Scientist: The target is phosphoribosyl-AMP cyclohydrolase from Thiobacillus denitrificans: MSDWLDAVKWDAQGLVPAIAQDAASGEILMVAWMNREALEETARTGRGVYFSRSRHKLWRKGEESGHVQTVSEIRLDCDNDVILLKIEQLGGIACHTGRRSCFFHKLTTDDRGHADWVATEPVLKNPDEIYRR

The starting nanobody is: EVQLLESGGGEVQPGGSLRLSCAASGFTISEYITSWYRQAPGKQREWVSTIFEDGLIVYAESVKGRFTISRDNAKNTLYLQMSSLRAEDTAVYYCAKHGLYIDEPTGTLRFRYYWGQGTLVTVKP

Here is the predicted structure of the unmutated complex.
Amino acid sequence: MSDWLDAVKWDAQGLVPAIAQDAASGEILMVAWMNREALEETARTGRGVYFSRSRHKLWRKGEESGHVQTVSEIRLDCDNDVILLKIEQLGGIACHTGRRSCFFHKLTTDDRGHADWVATEPVLKNPDEIYRR
Amino acid sequence: EVQLLESGGGEVQPGGSLRLSCAASGFTISEYITSWYRQAPGKQREWVSTIFEDGLIVYAESVKGRFTISRDNAKNTLYLQMSSLRAEDTAVYYCAKHGLYIDEPTGTLRFRYYWGQGTLVTVKP
């Protein structure tokens, strides 16, 4: 353990949100969670490592899909409770849906004031082709 | 001092094979993330394949099943075996090392890519 990991304001579950941003374009690609171990491994190895809340274990992004992230910069926000990773998304697809970014639902309002979330970004690769059983 | 020296490029017919080599010096190749990238004329550099320090290997979709990355730790050399080559594989191929380090004067955590000079692969029409 090192003093820099202690500066992070881990939540009650020992987690912090982490934003992955494309280093070249500035596009926000995804948000995930890190625990202390995930952040330490990310800093040590230079690859995107997160914590899967549903599987309760480290998630080394792209280990199964090949969509690995190489990290060029790690930042902590002004309140010490959000991590920003500047990354290169190998293969160009950050989202399990096959889209470049996970932020593809756009809030859209019709002429009667009814709002809904509408998908706006192309599927670049069919998810069934990314994740083989 | 870190150096990466690519070789093995050349001209080949469609469907042919080439093996690229990248001799590394100044670091132990198995301890770092190492990759192949390529750049066709007039295009941006494109990621091809990566081998990680723990042995995980990943490929760009466009080369899966045709290219194989490997390393020989005794020779401190990274390889790219290319087969079933196509016209769109024509590019300058670069070997790269990715690494985190602490900048001694400032104590700042930094990332640094090291690049070779590149080797040209031409697939004839």

Colleague: All the structures and outcomes we discuss are computed, not measured.

Scientist: The first step is Leu100→Tyr in the binder's CDR3. Is this variant predicted to bind less or more avidly than its parent, the starting design?

Colleague: Less avidly, so leucine stays. It rests against target Ala43 and Arg44, whereas the tyrosine variant cannot be placed reliably on the target. The larger ring may not fit there.

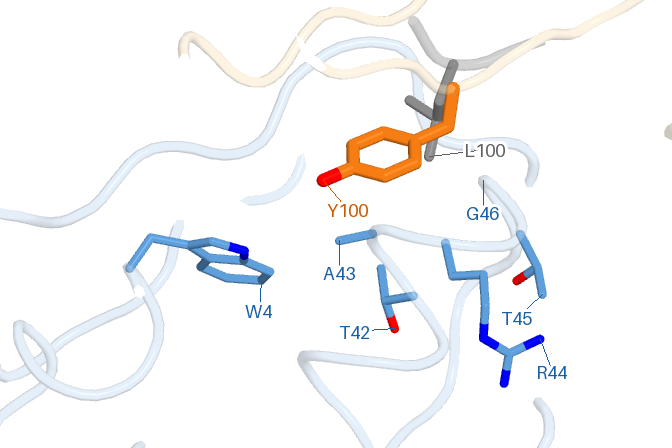
Leu100→Tyr near target Ala43 and Arg44, with the old side chain gray, the new one orange and target residues blue. These views use one predicted model apiece and draw its polar contacts as dashes; a bond that most other predictions lack is treated as absent in the text.

Scientist: Would you expect Phe111→Ile, also in CDR3, to help the binder engage?

Colleague: No, it should hinder engagement, and the parent stands. Phe111 lies against target Gly46, Val71, Ser72 and Ile74, while isoleucine yields no dependable complex. A branched chain may be a poor substitute for a flat ring, though both are hydrophobic.

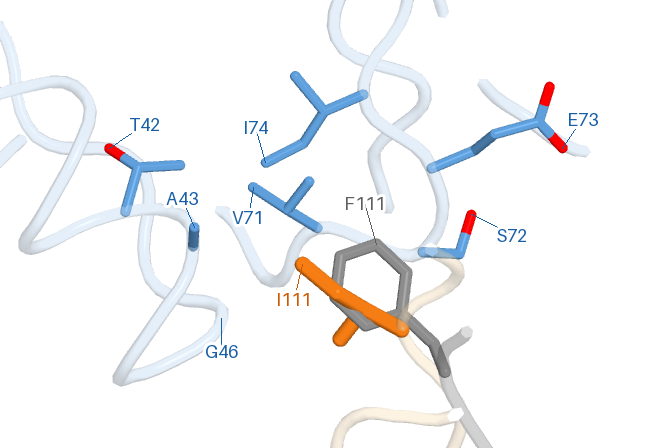
Phe111→Ile beside target Gly46, Val71, Ser72 and Ile74.

Scientist: Does Thr34→Met in CDR1 cost affinity?

Colleague: No, it gains predicted affinity and becomes the parent. Neither side chain touches the target consistently. Binder Phe111 gains a backbone hydrogen bond with target Ser72 but leaves target Ile74, and binder Leu100 leaves target Arg44. The benefit may be indirect, through how the loops sit.

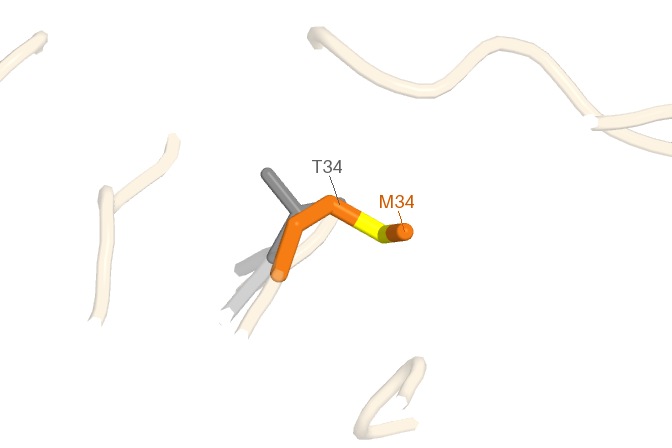
Thr34→Met, with no target residue near enough to draw.

Scientist: With Phe52→Leu in CDR2 and Leu109→Phe in CDR3, is binding less or more avid?

Colleague: Far more avid, by prediction, and both edits carry forward. Leu52 keeps the contact with target Val68 but gives up target Arg47. Phe109 reaches target Ala43, where leucine had no lasting partner. Binder Val58, His98 and Phe111 add contacts with target Val68, Thr70 and Thr45, respectively. The surfaces may fit more closely, but this step cannot divide the credit.

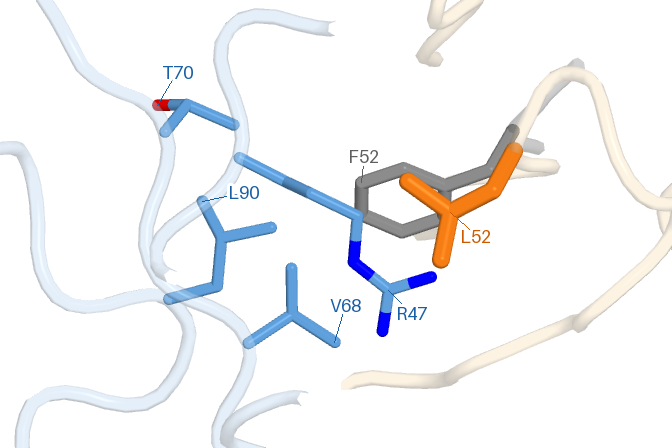
Phe52→Leu among target Arg47, Val68, Thr70 and Leu90.

Scientist: Should Glu53→Ser in CDR2 help engagement?

Colleague: No, modelled engagement seems unaffected, so the parent stays. Glu53 only grazes target Thr45, and serine has no regular partner. Some contacts shift elsewhere, but this glutamate appears to contribute little.

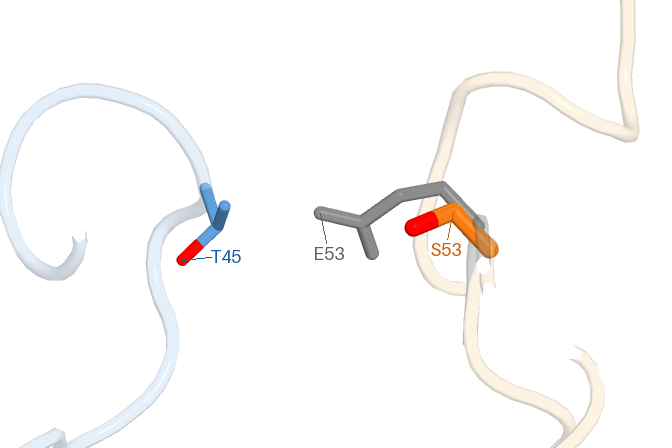
Glu53→Ser next to target Thr45.

Scientist: Does the Phe111→Gln variant lose affinity?

Colleague: Yes, predicted affinity is lost, and the edit is dropped. Glutamine keeps the backbone bond with target Ser72 and hydrogen-bonds to the backbone of target Val71, but loses the ring's contacts with target Ala43, Thr45 and Gly46. Binder His98 also loses its own bond to Val71. A polar contact apparently cannot replace that broad packing.

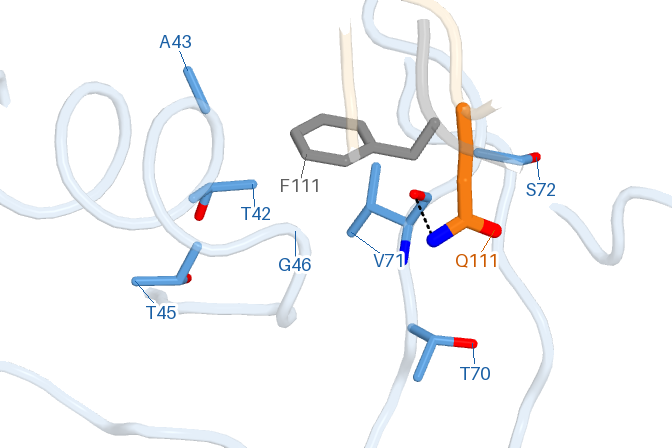
Phe111→Gln with target Ala43, Thr45, Gly46, Val71 and Ser72.

Scientist: Do His98→Ile and Tyr113→Arg, both in CDR3, make binding less or more avid?

Colleague: Far less avid in the prediction, so neither is kept. Ile98 still touches target Thr70 but leaves target Gly46, and its side chain cannot make histidine's hydrogen bond to the backbone of target Val71. Arg113 keeps tyrosine's bond to Thr70 and swaps a hydrogen bond with target Glu88 for a salt bridge. Despite that charge pairing, either edit could be responsible.

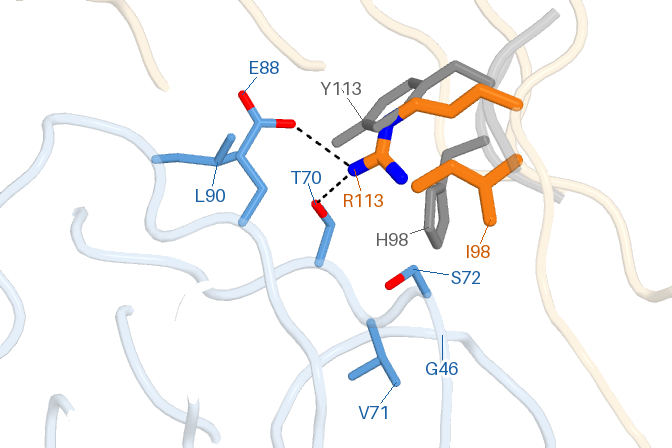
His98→Ile and Tyr113→Arg with target Gly46, Thr70, Val71 and Glu88.

Scientist: Would you expect Glu53→Tyr with Phe111→Thr to help?

Colleague: No, the pair should hinder engagement, and the parent remains. Tyr53 settles against target Thr45, which glutamate only brushes. Thr111 holds the backbone bond with target Ser72 but loses target Ala43, Thr45, Gly46 and Val71. The missing ring is a plausible cause, though this step doesn't isolate it.

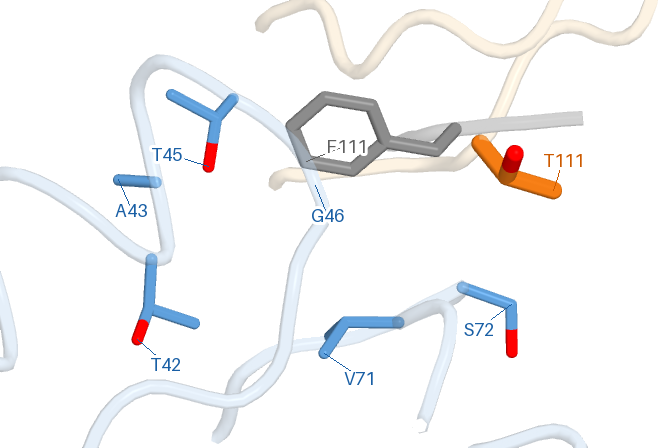
Phe111→Thr near target Ala43, Thr45, Gly46, Val71 and Ser72.

Scientist: Is affinity lost with Glu53→Thr plus Arg110→Asp in CDR3?

Colleague: Yes, computed affinity falls, so both are dropped. Position 53 loses its faint contact with target Thr45, as does position 110 with target Ser72 and Glu73. Binder Asp54 also loses its salt bridge to target Arg47. An aspartate near Glu73 might be repelled, but the edits' effects cannot be separated.

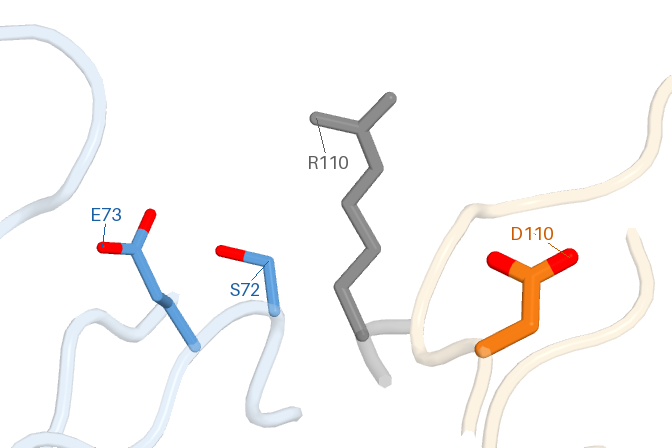
Arg110→Asp beside target Ser72 and Glu73.

Scientist: Does Ile29→Val in CDR1 give less or more avid binding?

Colleague: Probably less avid, as modelled, so the parent is unchanged. Neither residue has a lasting target contact. Binder Phe111 leaves target Thr45, while binder Ile33 and Arg110 gain target Arg47 and Glu73, respectively. These mixed shifts offer no clear explanation.

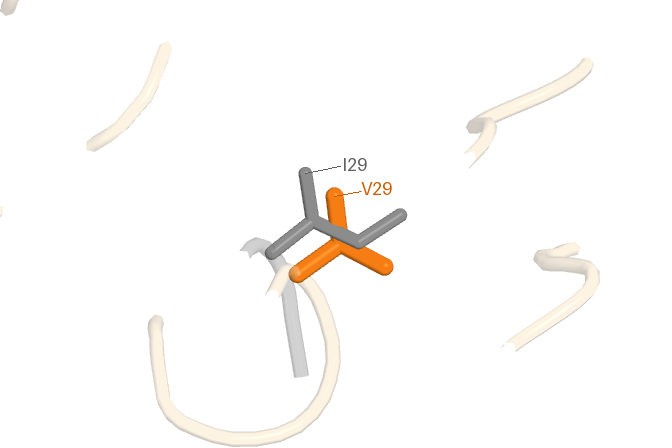
Ile29→Val, with no target residue close enough to show.

Scientist: Would Thr50→Val, Leu52→Val and Glu53→Thr in CDR2, together with Phe111→Leu, help engagement?

Colleague: No, they should hinder it greatly, and none is kept. In the parent, Thr50 meets target Leu90, Leu52 meets target Val68, Glu53 skims target Thr45, and Phe111 covers the patch around target Gly46. The variant has no trustworthy bound arrangement. Trimming several side chains together may remove too much packing.

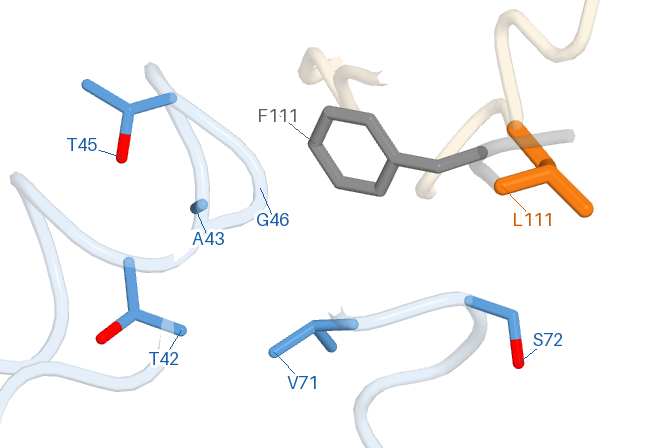
Phe111→Leu with target Ala43, Thr45, Gly46 and Val71.

Scientist: Does combining Ile33→Thr in CDR1 with Phe111→Ser cost affinity?

Colleague: Yes, the predicted loss is large, and the parent stays. Ile33 rests on target Thr70, and Phe111 spans target Ala43, Thr45, Gly46 and Val71. With smaller, polar residues at both positions, no reliable complex emerges, perhaps because too little nonpolar surface is buried.

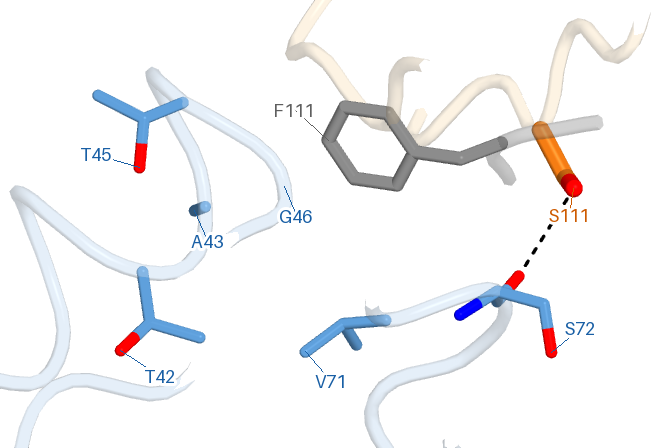
Phe111→Ser near target Ala43, Thr45, Gly46 and Val71.

Scientist: Take Leu52→Phe with the CDR3 edits Glu104→Pro, Pro105→Ser and Phe109→Leu. Does that variant bind less or more avidly?

Colleague: About equally avidly, by prediction, so the parent is retained. Phe52 touches target Arg47 as well as Val68, while Leu109 loses target Ala43 and binder Val58 loses target Val68. Positions 104 and 105 make no sustained target contact before or after.

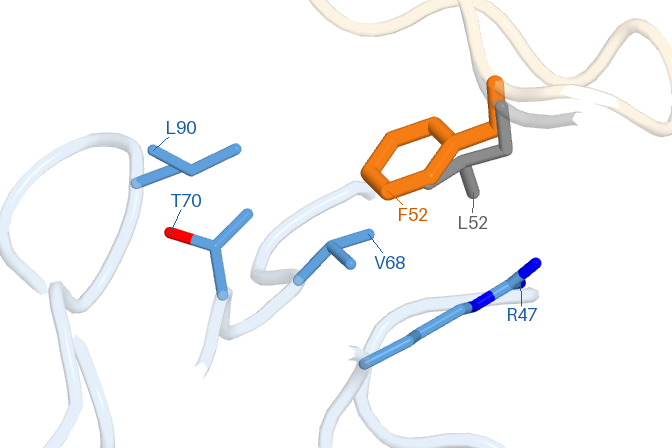
Leu52→Phe among target Arg47, Val68, Thr70 and Leu90.

Scientist: Would you expect Leu52→Phe alone to help?

Colleague: No, it should hinder engagement severely, so leucine stays. The ring adds target Arg47, Thr70 and Leu90 to its Val68 contact, but binder Ile33, Val58 and His98 lose target Thr70, Val68 and Gly46, respectively. It may crowd out its neighbours. The previous step tolerates the same ring, so its cost seems to depend on CDR3.

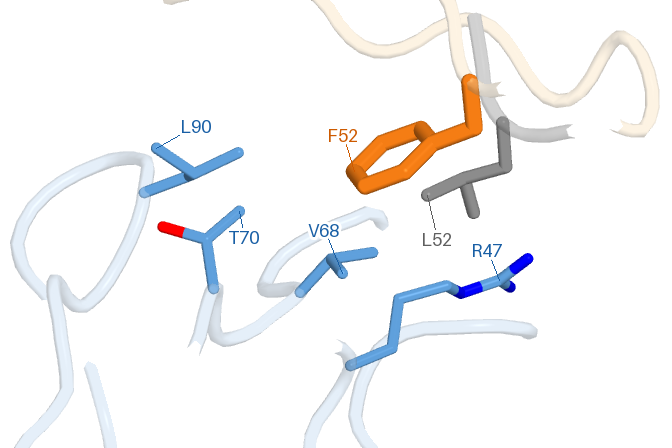
Leu52→Phe with target Arg47, Val68, Thr70 and Leu90.

Scientist: Is affinity lost with Ile29→Val and Glu31→Asp in CDR1, plus Leu100→Ser and Thr108→Ser in CDR3?

Colleague: No, predicted affinity rises, and this becomes the parent. None of these positions contacts the target steadily in either design. Binder Ile33 gains target Arg47, and binder Phe111 loses target Thr45. The contacts don't explain the gain, and Val29 alone is probably unfavorable, so the credit goes to the combination.

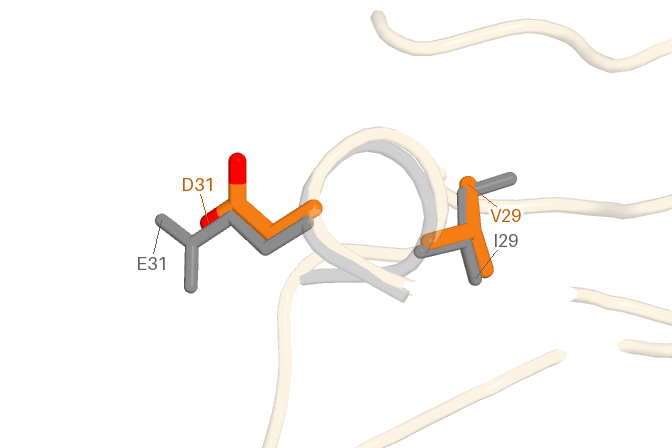
Ile29→Val and Glu31→Asp, with no target residue near enough to draw.

Scientist: Does the Ser100→Ala variant bind less or more avidly than this parent?

Colleague: About equally avidly in the model, and serine stays. Neither residue has a persistent target partner, though binder Ile33 loses target Arg47. The serine hydroxyl seems dispensable.

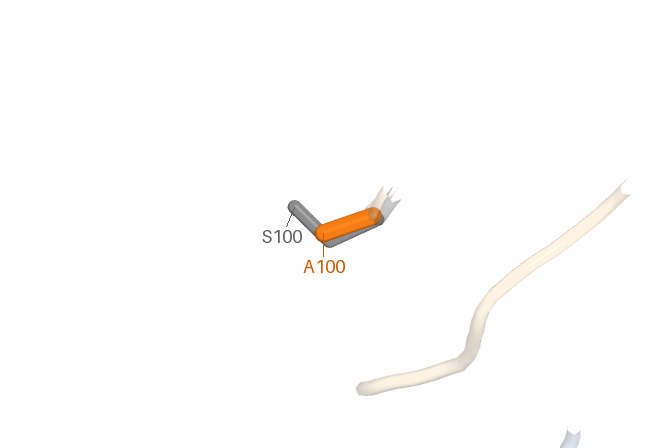
Ser100→Ala, with no target residue close enough to show.

Scientist: Should Leu56→Glu in CDR2 help engagement?

Colleague: No, it should hinder it greatly, and leucine is kept. Leu56 lightly brushes target Arg47, Gly62, Glu63 and Val68. Glutamate forms a salt bridge with Arg47, but binder Asp54 loses its own, and binder Ile33 loses its contact there. Glu56 also lies against target Glu63. It may merely take over an existing charge pair while bringing like charges together, at a cost that new hydrogen bonds from binder Ser100 to the target backbone don't repay.

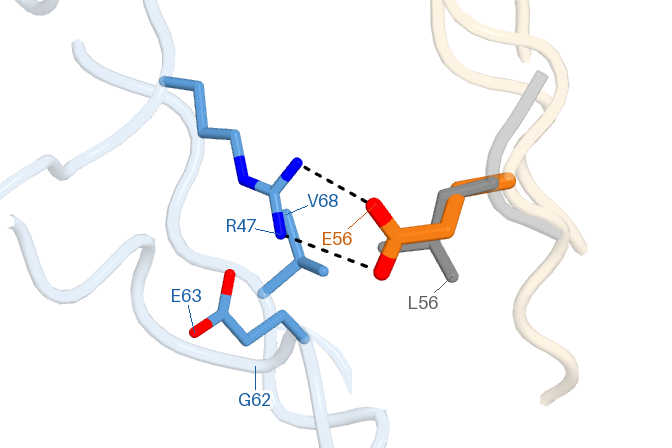
Leu56→Glu beside target Arg47, Gly62, Glu63 and Val68.

Scientist: Which design ranks best overall?

Colleague: The one carrying Ile29→Val, Glu31→Asp, Thr34→Met, Phe52→Leu, Leu100→Ser, Thr108→Ser and Leu109→Phe. It is predicted to bind far better than the start, with a confidently modelled interface: EVQLLESGGGEVQPGGSLRLSCAASGFTVSDYIMSWYRQAPGKQREWVSTILEDGLIVYAESVKGRFTISRDNAKNTLYLQMSSLRAEDTAVYYCAKHGSYIDEPTGSFRFRYYWGQGTLVTVKP

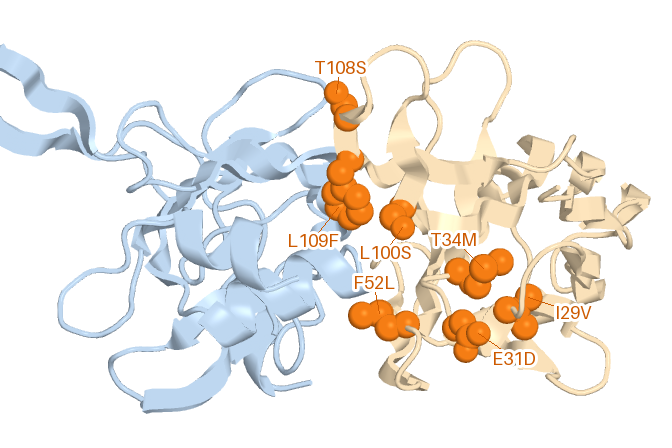
The whole final complex, with the target pale blue, the binder pale orange and side chains that differ from the start as orange spheres.

Scientist: So what does this target want from a binder?

Colleague: In CDR3, the predictions favor phenylalanine at 111, lying against target Ala43, Gly46 and Val71 and pairing its backbone with target Ser72. Binder Phe109 also meets Ala43. They favor keeping hydrogen-bonding rings at 98 and 113, with histidine reaching the backbone of target Val71 and tyrosine reaching target Thr70 and Glu88, although those two are only changed together.

In CDR2, they favor leucine at 52 against target Val68, at least with this CDR3, along with Asp54 paired to target Arg47 and an uncharged leucine at 56. In CDR1, Ile33 lies on target Arg47 and Thr70, and Met34 helps without a steady contact. In the framework, Tyr37 hydrogen-bonds to target Glu88, Trp47 covers target Leu90 and Gly91, and Glu61 pairs with target Lys125, though no step tests them.

Serine appears tolerated at binder position 53, as does serine or alanine at 100. The predictions argue against tyrosine at 100, phenylalanine at 52 on its own, an acid at 56 beside target Glu63, and, most consistently, giving up the aromatic ring at 111.